Biochemist: What are we starting from?

Structural biologist: The target is an MmcQ/YjbR family DNA-binding protein from Chryseobacterium sp., or possibly one domain of it. Every structure and outcome here is computed, with no binding measurements behind it.

Biochemist: The target reads: MYEFIQKCCLAGKGVEEDYKREWDAVRYLIGGKMFALVGNYKDGRAILSLKHSPEYGIEIKERYPDIIPGYYLNKTHWSSIFIDGNVPESVVKEMISQSYDLVLKSLSKTVQREIMGV

The starting nanobody, numbered sequentially rather than by an antibody scheme, reads: QVQLVESGGRLVQTGGSLRLSCAASGDTDSIGMNGWFRQAPGKEREFVAAISVGNGNTYYADSVAGRFTISRDNAKNTVALQMNSLKPEDTAIYYCAAKRPLRYGSSWDYWGQGTQVTVSS

Predicted complex (target, then binder):
Amino acid sequence: MYEFIQKCCLAGKGVEEDYKREWDAVRYLIGGKMFALVGNYKDGRAILSLKHSPEYGIEIKERYPDIIPGYYLNKTHWSSIFIDGNVPESVVKEMISQSYDLVLKSLSKTVQREIMGV
Amino acid sequence: QVQLVESGGRLVQTGGSLRLSCAASGDTDSIGMNGWFRQAPGKEREFVAAISVGNGNTYYADSVAGRFTISRDNAKNTVALQMNSLKPEDTAIYYCAAKRPLRYGSSWDYWGQGTQVTVSS
Repeated sequence: MYEFIQKCCLAGKGVEEDYKREWDAVRYLIGGKMFALVGNYKDGRAILSLKHSPEYGIEIKERYPDIIPGYYLNKTHWSSIFIDGNVPESVVKEMISQSYDLVLKSLSKTVQREIMGV
Repeated sequence: QVQLVESGGRLVQTGGSLRLSCAASGDTDSIGMNGWFRQAPGKEREFVAAISVGNGNTYYADSVAGRFTISRDNAKNTVALQMNSLKPEDTAIYYCAAKRPLRYGSSWDYWGQGTQVTVSS
């Protein structure tokens, strides 16, 4: 699961990976904004935190017990996935893609153009 | 590679206290986090506590929060678990564990042999 997450996060155009030693956390950024965070939950389990719409966040957490409200993040727009949990890889990939797209669209049009090469 | 050796497990009475110790040796610079897990008879191994090497942040299972304290001596590469207000349900084999920084993976890859803690009524 961990290597799959890493591959999916790095597949997006213009993605930068940043390791924060002070937090023991890996950030994935586009245009200086974080769209994915791999960090430690309060019990030491690894979590992947991703941005989503409020409506999607409610629905996905109802379906998957291993998806919780964003840990140390805005709980309306962020959720955390236990990497060792039972969330299917297809769902994790979908959530990564959604997070990337939301953050990309939040950037200025000029920055979006630079990242996408148009 | 990292070797972990626990010590300090013994029989104690309900309400008592106990301090476990774990000595780390080998490639200890590769450790990102130290932890304690426990396994009671007929149950799966469960998380107890963890401490980050880089920032000293501590993490606790809800069942032990406020009663147990994890600490690390960076100079000696030792990890301790201070257990207060012990209950019979704390009876288990306690394992010291370690994992590398998350940039290298998410698994707890290093485990000690365990030390028995028994809490009598």

How does it sit?

Structural biologist: In CDR3, Leu102 lies against the target's Asp24, Val38 and Gly39, its backbone hydrogen-bonding to Tyr2 and Asp24. Lys99 bonds to target Asn40 and the Gly44 backbone, while Pro101 and Arg103 rest on target Tyr19. CDR1's Met33 touches Asn40, and CDR2's Asn55 bonds to the Glu22 backbone. Binder residues Phe47, Tyr59 and Asp62 meet the target's Tyr41–Asp43 stretch, with Asp62 salt-bridged to Lys42.

Biochemist: Our edits are all in the binder. What does Ser52Lys/Gly105Tyr/Trp108Tyr do, across CDR2 and CDR3?

Structural biologist: It is disfavored by the calculation. Ser52 had no stable contact, and Gly105 and Trp108 only grazed target Tyr2 and Gly44. Now the nanobody cannot be placed reliably. Added bulk may be responsible, but the edits can't be separated.

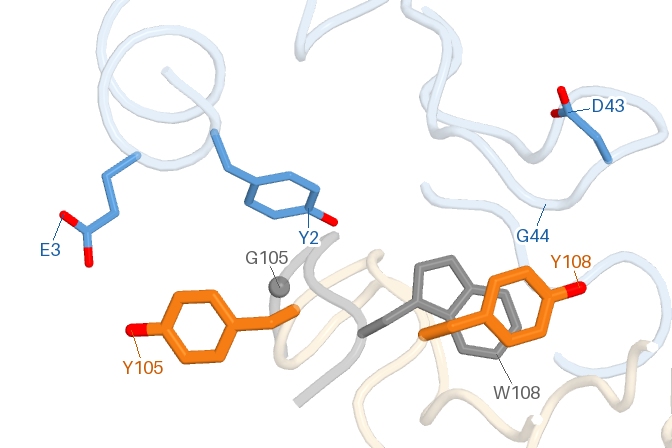
Gly105Tyr and Trp108Tyr near target Tyr2, Glu3, Asp43 and Gly44, with old side chains gray, new ones orange and target residues blue. These views use one predicted model apiece and draw its polar contacts as dashes; the text goes by what most predictions agree on, which may be fewer bonds.

Biochemist: And Gly54Leu/Tyr59Asp/Lys99Leu, in the same two loops?

Structural biologist: Predicted binding is weaker than at the start, and the pose is uncertain. Leucine cannot make Lys99's side-chain hydrogen bonds, and aspartate replaces a ring that lay on target Tyr41 and Lys42. Any of the edits could contribute.

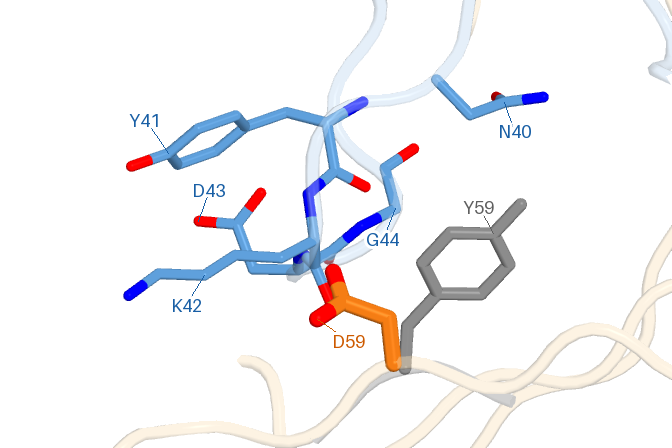
Tyr59Asp, laid onto the earlier pose, beside target Asn40 through Gly44.

Biochemist: What about Leu102Ile in CDR3?

Structural biologist: That is predicted to be beneficial and becomes the running best. Isoleucine keeps the Asp24 backbone bond, loses the one to Tyr2, and trades Val38 for Ala25 and Ala46. Binder Trp108 also gains a bond to the Asp43 backbone. Branching nearer the main chain may fit these small strand residues better.

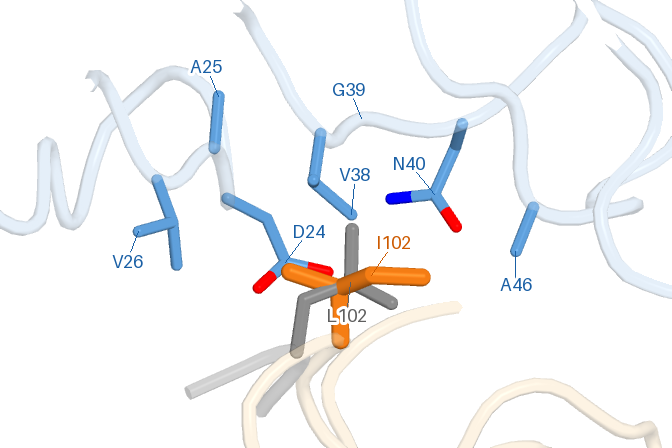
Leu102Ile among target Asp24, Ala25, Val38, Gly39 and Ala46.

Biochemist: Building on that, Tyr59Lys in CDR2?

Structural biologist: The modelled interaction gets weaker. Both residues lie against target Lys42, so the likely cost is putting two positive charges together.

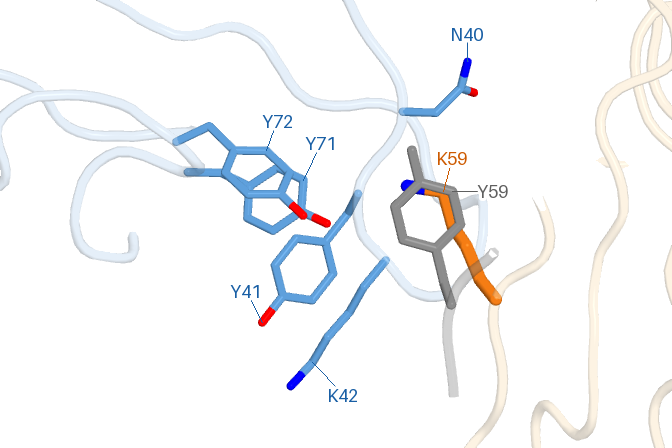
Tyr59Lys near target Lys42, Tyr71 and Tyr72.

Biochemist: How does Ser52Ala/Asn55Asp/Ile102Val fare?

Structural biologist: It is computed to be unfavorable. Position 52 loses a faint touch on target Glu22, and Asp55, lacking asparagine's donor group, loses the bond to that residue's backbone. The smaller Val102 keeps its Asp24 bond and reaches Val38, but leaves Ala25 and Gly39. The individual costs are unknown.

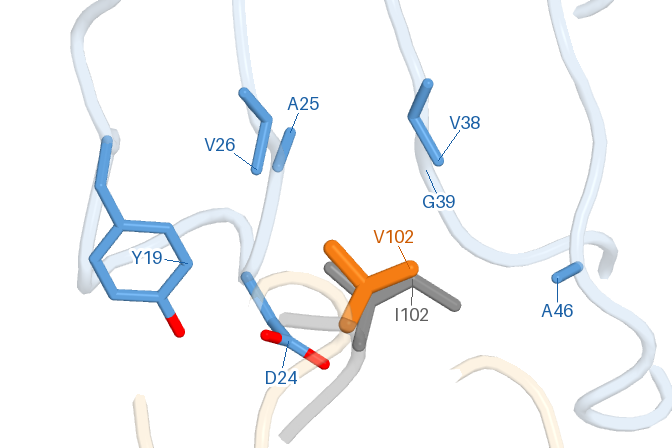
Ile102Val near target Asp24, Ala25, Val38, Gly39 and Ala46.

Biochemist: Met33Phe, in CDR1?

Structural biologist: The calculation strongly disfavors it. Methionine rested on target Asn40, whereas phenylalanine gives no dependable pose. A rigid ring with no polar group may suit this polar patch poorly.

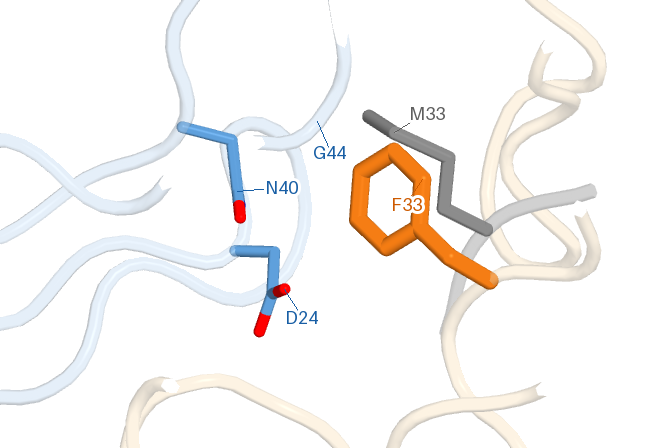
Met33Phe near target Asp24, Asn40 and Gly44.

Biochemist: What happens with Arg100Thr in CDR3?

Structural biologist: Predicted binding is much weaker, and the placement becomes unreliable. Arginine only brushed target Asp24, so the contacts don't explain it.

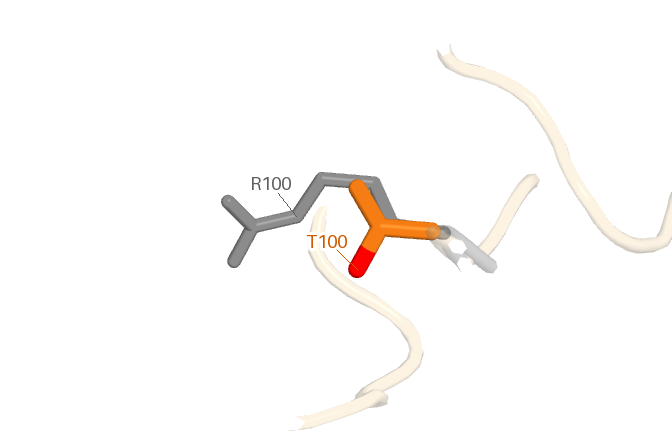
Arg100Thr, with no target residue close enough to be drawn.

Biochemist: And Gly54Tyr in CDR2?

Structural biologist: It is predicted to be neutral, so it isn't kept. Glycine skimmed target Arg21 and Glu22, while tyrosine lies against Arg21 and Asp24. Extra contact does not guarantee a gain.

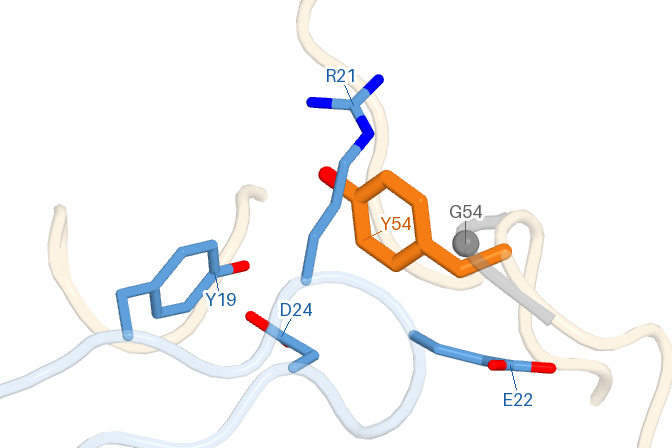
Gly54Tyr near target Tyr19, Arg21, Glu22 and Asp24.

Biochemist: Pro101Ala, in CDR3?

Structural biologist: The modelled interaction gets far weaker, with no clear pose. In the running best, proline only lightly touches target Tyr19 and Asp24, so its value may lie in stiffening the backbone beside Ile102.

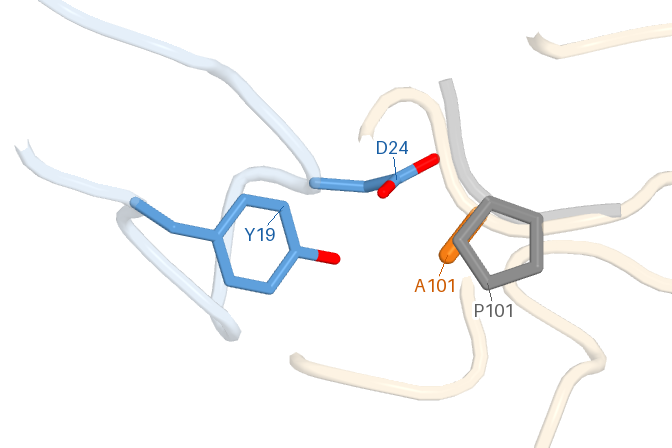
Pro101Ala near target Tyr19 and Asp24.

Biochemist: What does Asn55Lys do in CDR2?

Structural biologist: It is predicted to be highly deleterious, and the pose is no longer trustworthy. Lysine might seem a natural partner for target Glu22, but asparagine bonded to that residue's backbone. A short amide probably provides geometry that lysine cannot.

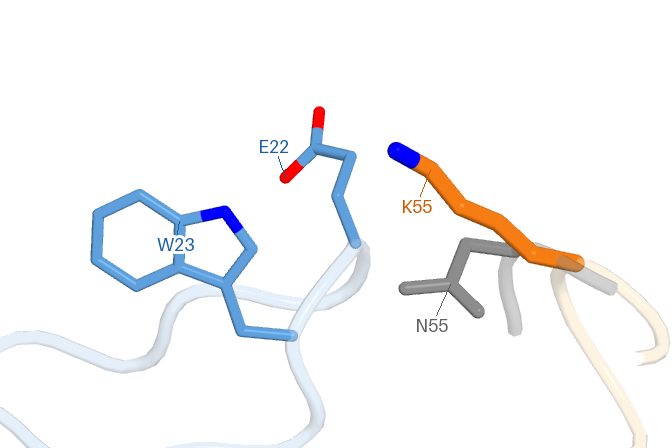
Asn55Lys beside target Glu22 and Trp23.

Biochemist: And Ser106Pro in CDR3?

Structural biologist: The calculation disfavors it. Serine grazed target Gly44 and Ala46. Proline presses on Tyr2 and Ala46, and Ile102 regains its Tyr2 bond. However, Ile102 leaves Gly39 and Ala46, and Trp108 loses its Asp43 bond, suggesting that proline shifts the loop.

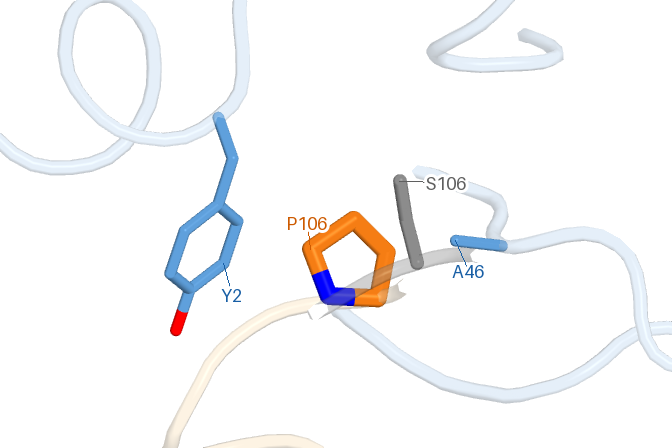
Ser106Pro near target Tyr2 and Ala46.

Biochemist: How about Arg100Gly?

Structural biologist: This is computed to be about neutral and is not carried forward. Glycine also just brushes target Asp24. The Ile102 and Arg103 backbones gain bonds to Tyr2, while Lys99 loses its Gly44 bond. Arginine thus looks dispensable, so threonine's problem may have been its branched shape constraining the loop.

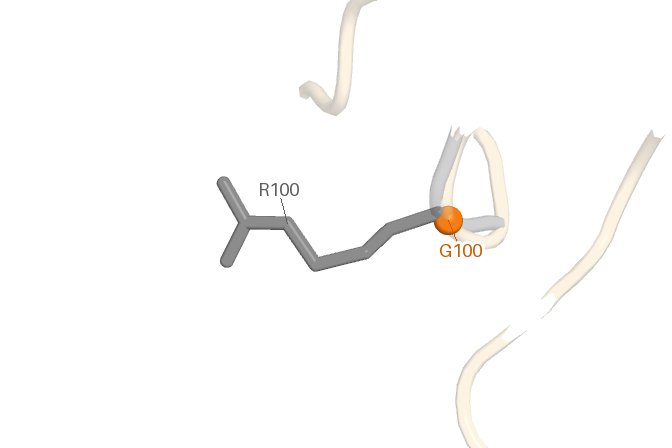
Arg100Gly, with no target residue near enough to show.

Biochemist: And Arg103Gly, further along CDR3?

Structural biologist: Predicted binding is far weaker, without a settled pose. Arginine lay on target Tyr19, despite the like charge of nearby Arg21. Glycine removes that packing and may also loosen the loop.

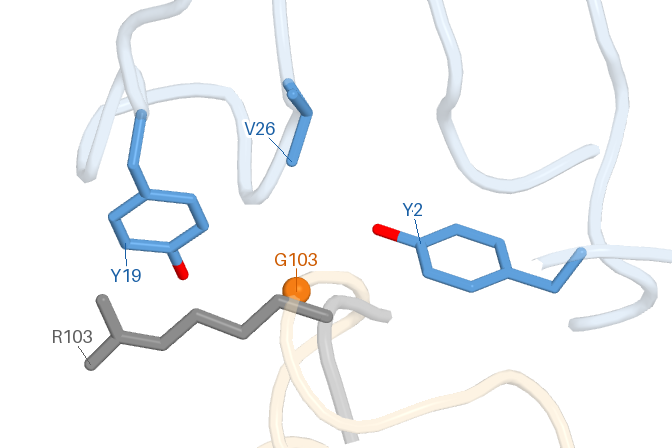
Arg103Gly near target Tyr2, Tyr19 and Val26.

Biochemist: What about Gly54Trp?

Structural biologist: It is strongly disfavored by the calculation, and no convincing pose emerges. Since tyrosine was tolerated, the larger double ring may exceed the room beside target Arg21 and Glu22.

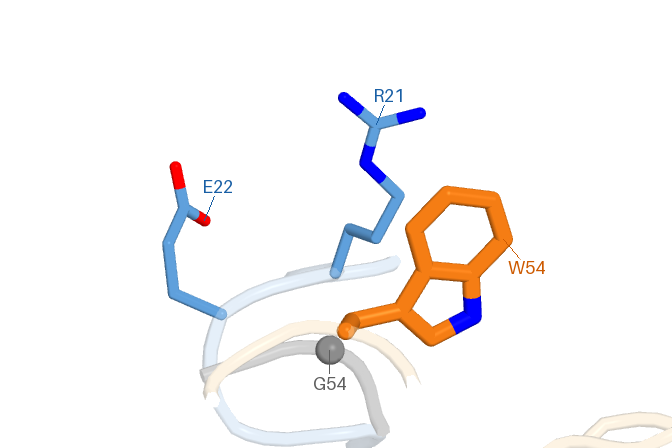
Gly54Trp beside target Arg21 and Glu22.

Biochemist: How does Tyr59Asn fare?

Structural biologist: The modelled interaction gets much stronger, making this the running best. Asparagine lies against target Lys42 just as tyrosine did, so the contacts don't account for the gain. A compact, uncharged amide may fit more easily there, without lysine's repulsion.

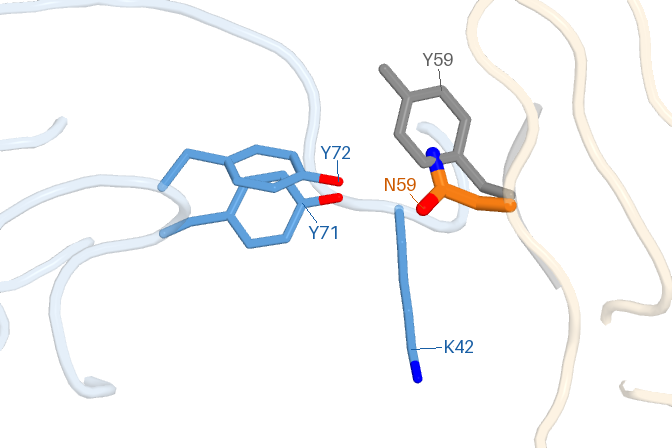
Tyr59Asn near target Lys42, Tyr71 and Tyr72.

Biochemist: On that background, Met33Trp/Ser107Gly/Trp108Tyr, in CDR1 and CDR3?

Structural biologist: Together they are computed to be favorable and are kept. Trp33 retains the Asn40 contact and hydrogen-bonds to target Asp24, presumably through the ring NH that phenylalanine lacks. Position 107, previously without stable contact, bonds backbone to backbone with Gly44. Tyr108 stays on Gly44 but gives up Asp43. Meanwhile, Ile102 reaches Asn40, Ser106 bonds to the Ala46 backbone, and Lys99 loses its Gly44 bond. No single edit can take the credit.

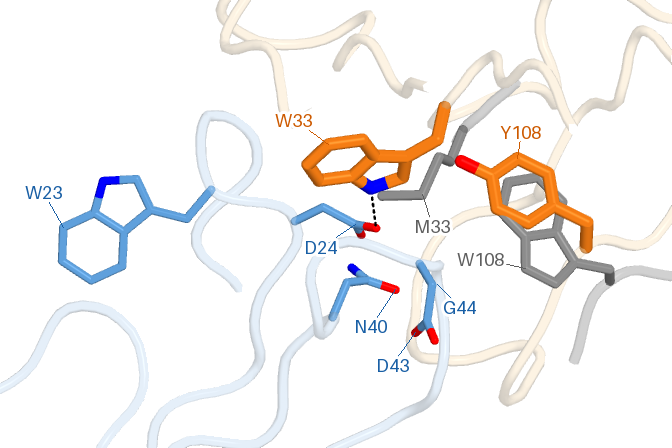
Met33Trp and Trp108Tyr near target Trp23, Asp24, Asn40, Asp43 and Gly44.

Biochemist: So which design is best overall?

Structural biologist: That last one, Met33Trp/Tyr59Asn/Leu102Ile/Ser107Gly/Trp108Tyr. Its predicted binding is far stronger than the start's, and its interface is confidently modelled. It also shows Asn59 bonding to target Tyr72, and Ser106 to target Asp84.

Its sequence is: QVQLVESGGRLVQTGGSLRLSCAASGDTDSIGWNGWFRQAPGKEREFVAAISVGNGNTNYADSVAGRFTISRDNAKNTVALQMNSLKPEDTAIYYCAAKRPIRYGSGYDYWGQGTQVTVSS

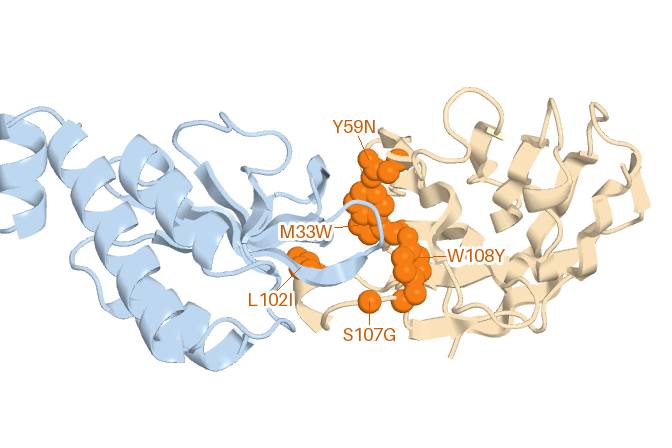
The final complex, target pale blue and binder pale orange, with side chains that differ from the start as orange spheres.

Biochemist: What does this target want from a binder?

Structural biologist: The predictions favor isoleucine at binder position 102, covering the target's strands while its backbone bonds to Asp24, supported by Pro101 and Arg103. They favor short, neutral amides at 55 and 59, facing target Glu22 and Lys42. Trp33, Gly107 and Tyr108 are favored as a set. The best model also keeps Lys99 bonded to target Asn40, Ser106 bonded to Ala46, and the framework's Phe47 and Asp62 against Lys42, though their separate contributions are unknown.

The predictions argue against lysine at 55 or 59, phenylalanine at 33, tryptophan at 54, threonine at 100, proline at 106, and trimming Pro101 or Arg103. Side-chain fit and the shape of CDR3 appear to matter more than added bulk or charge.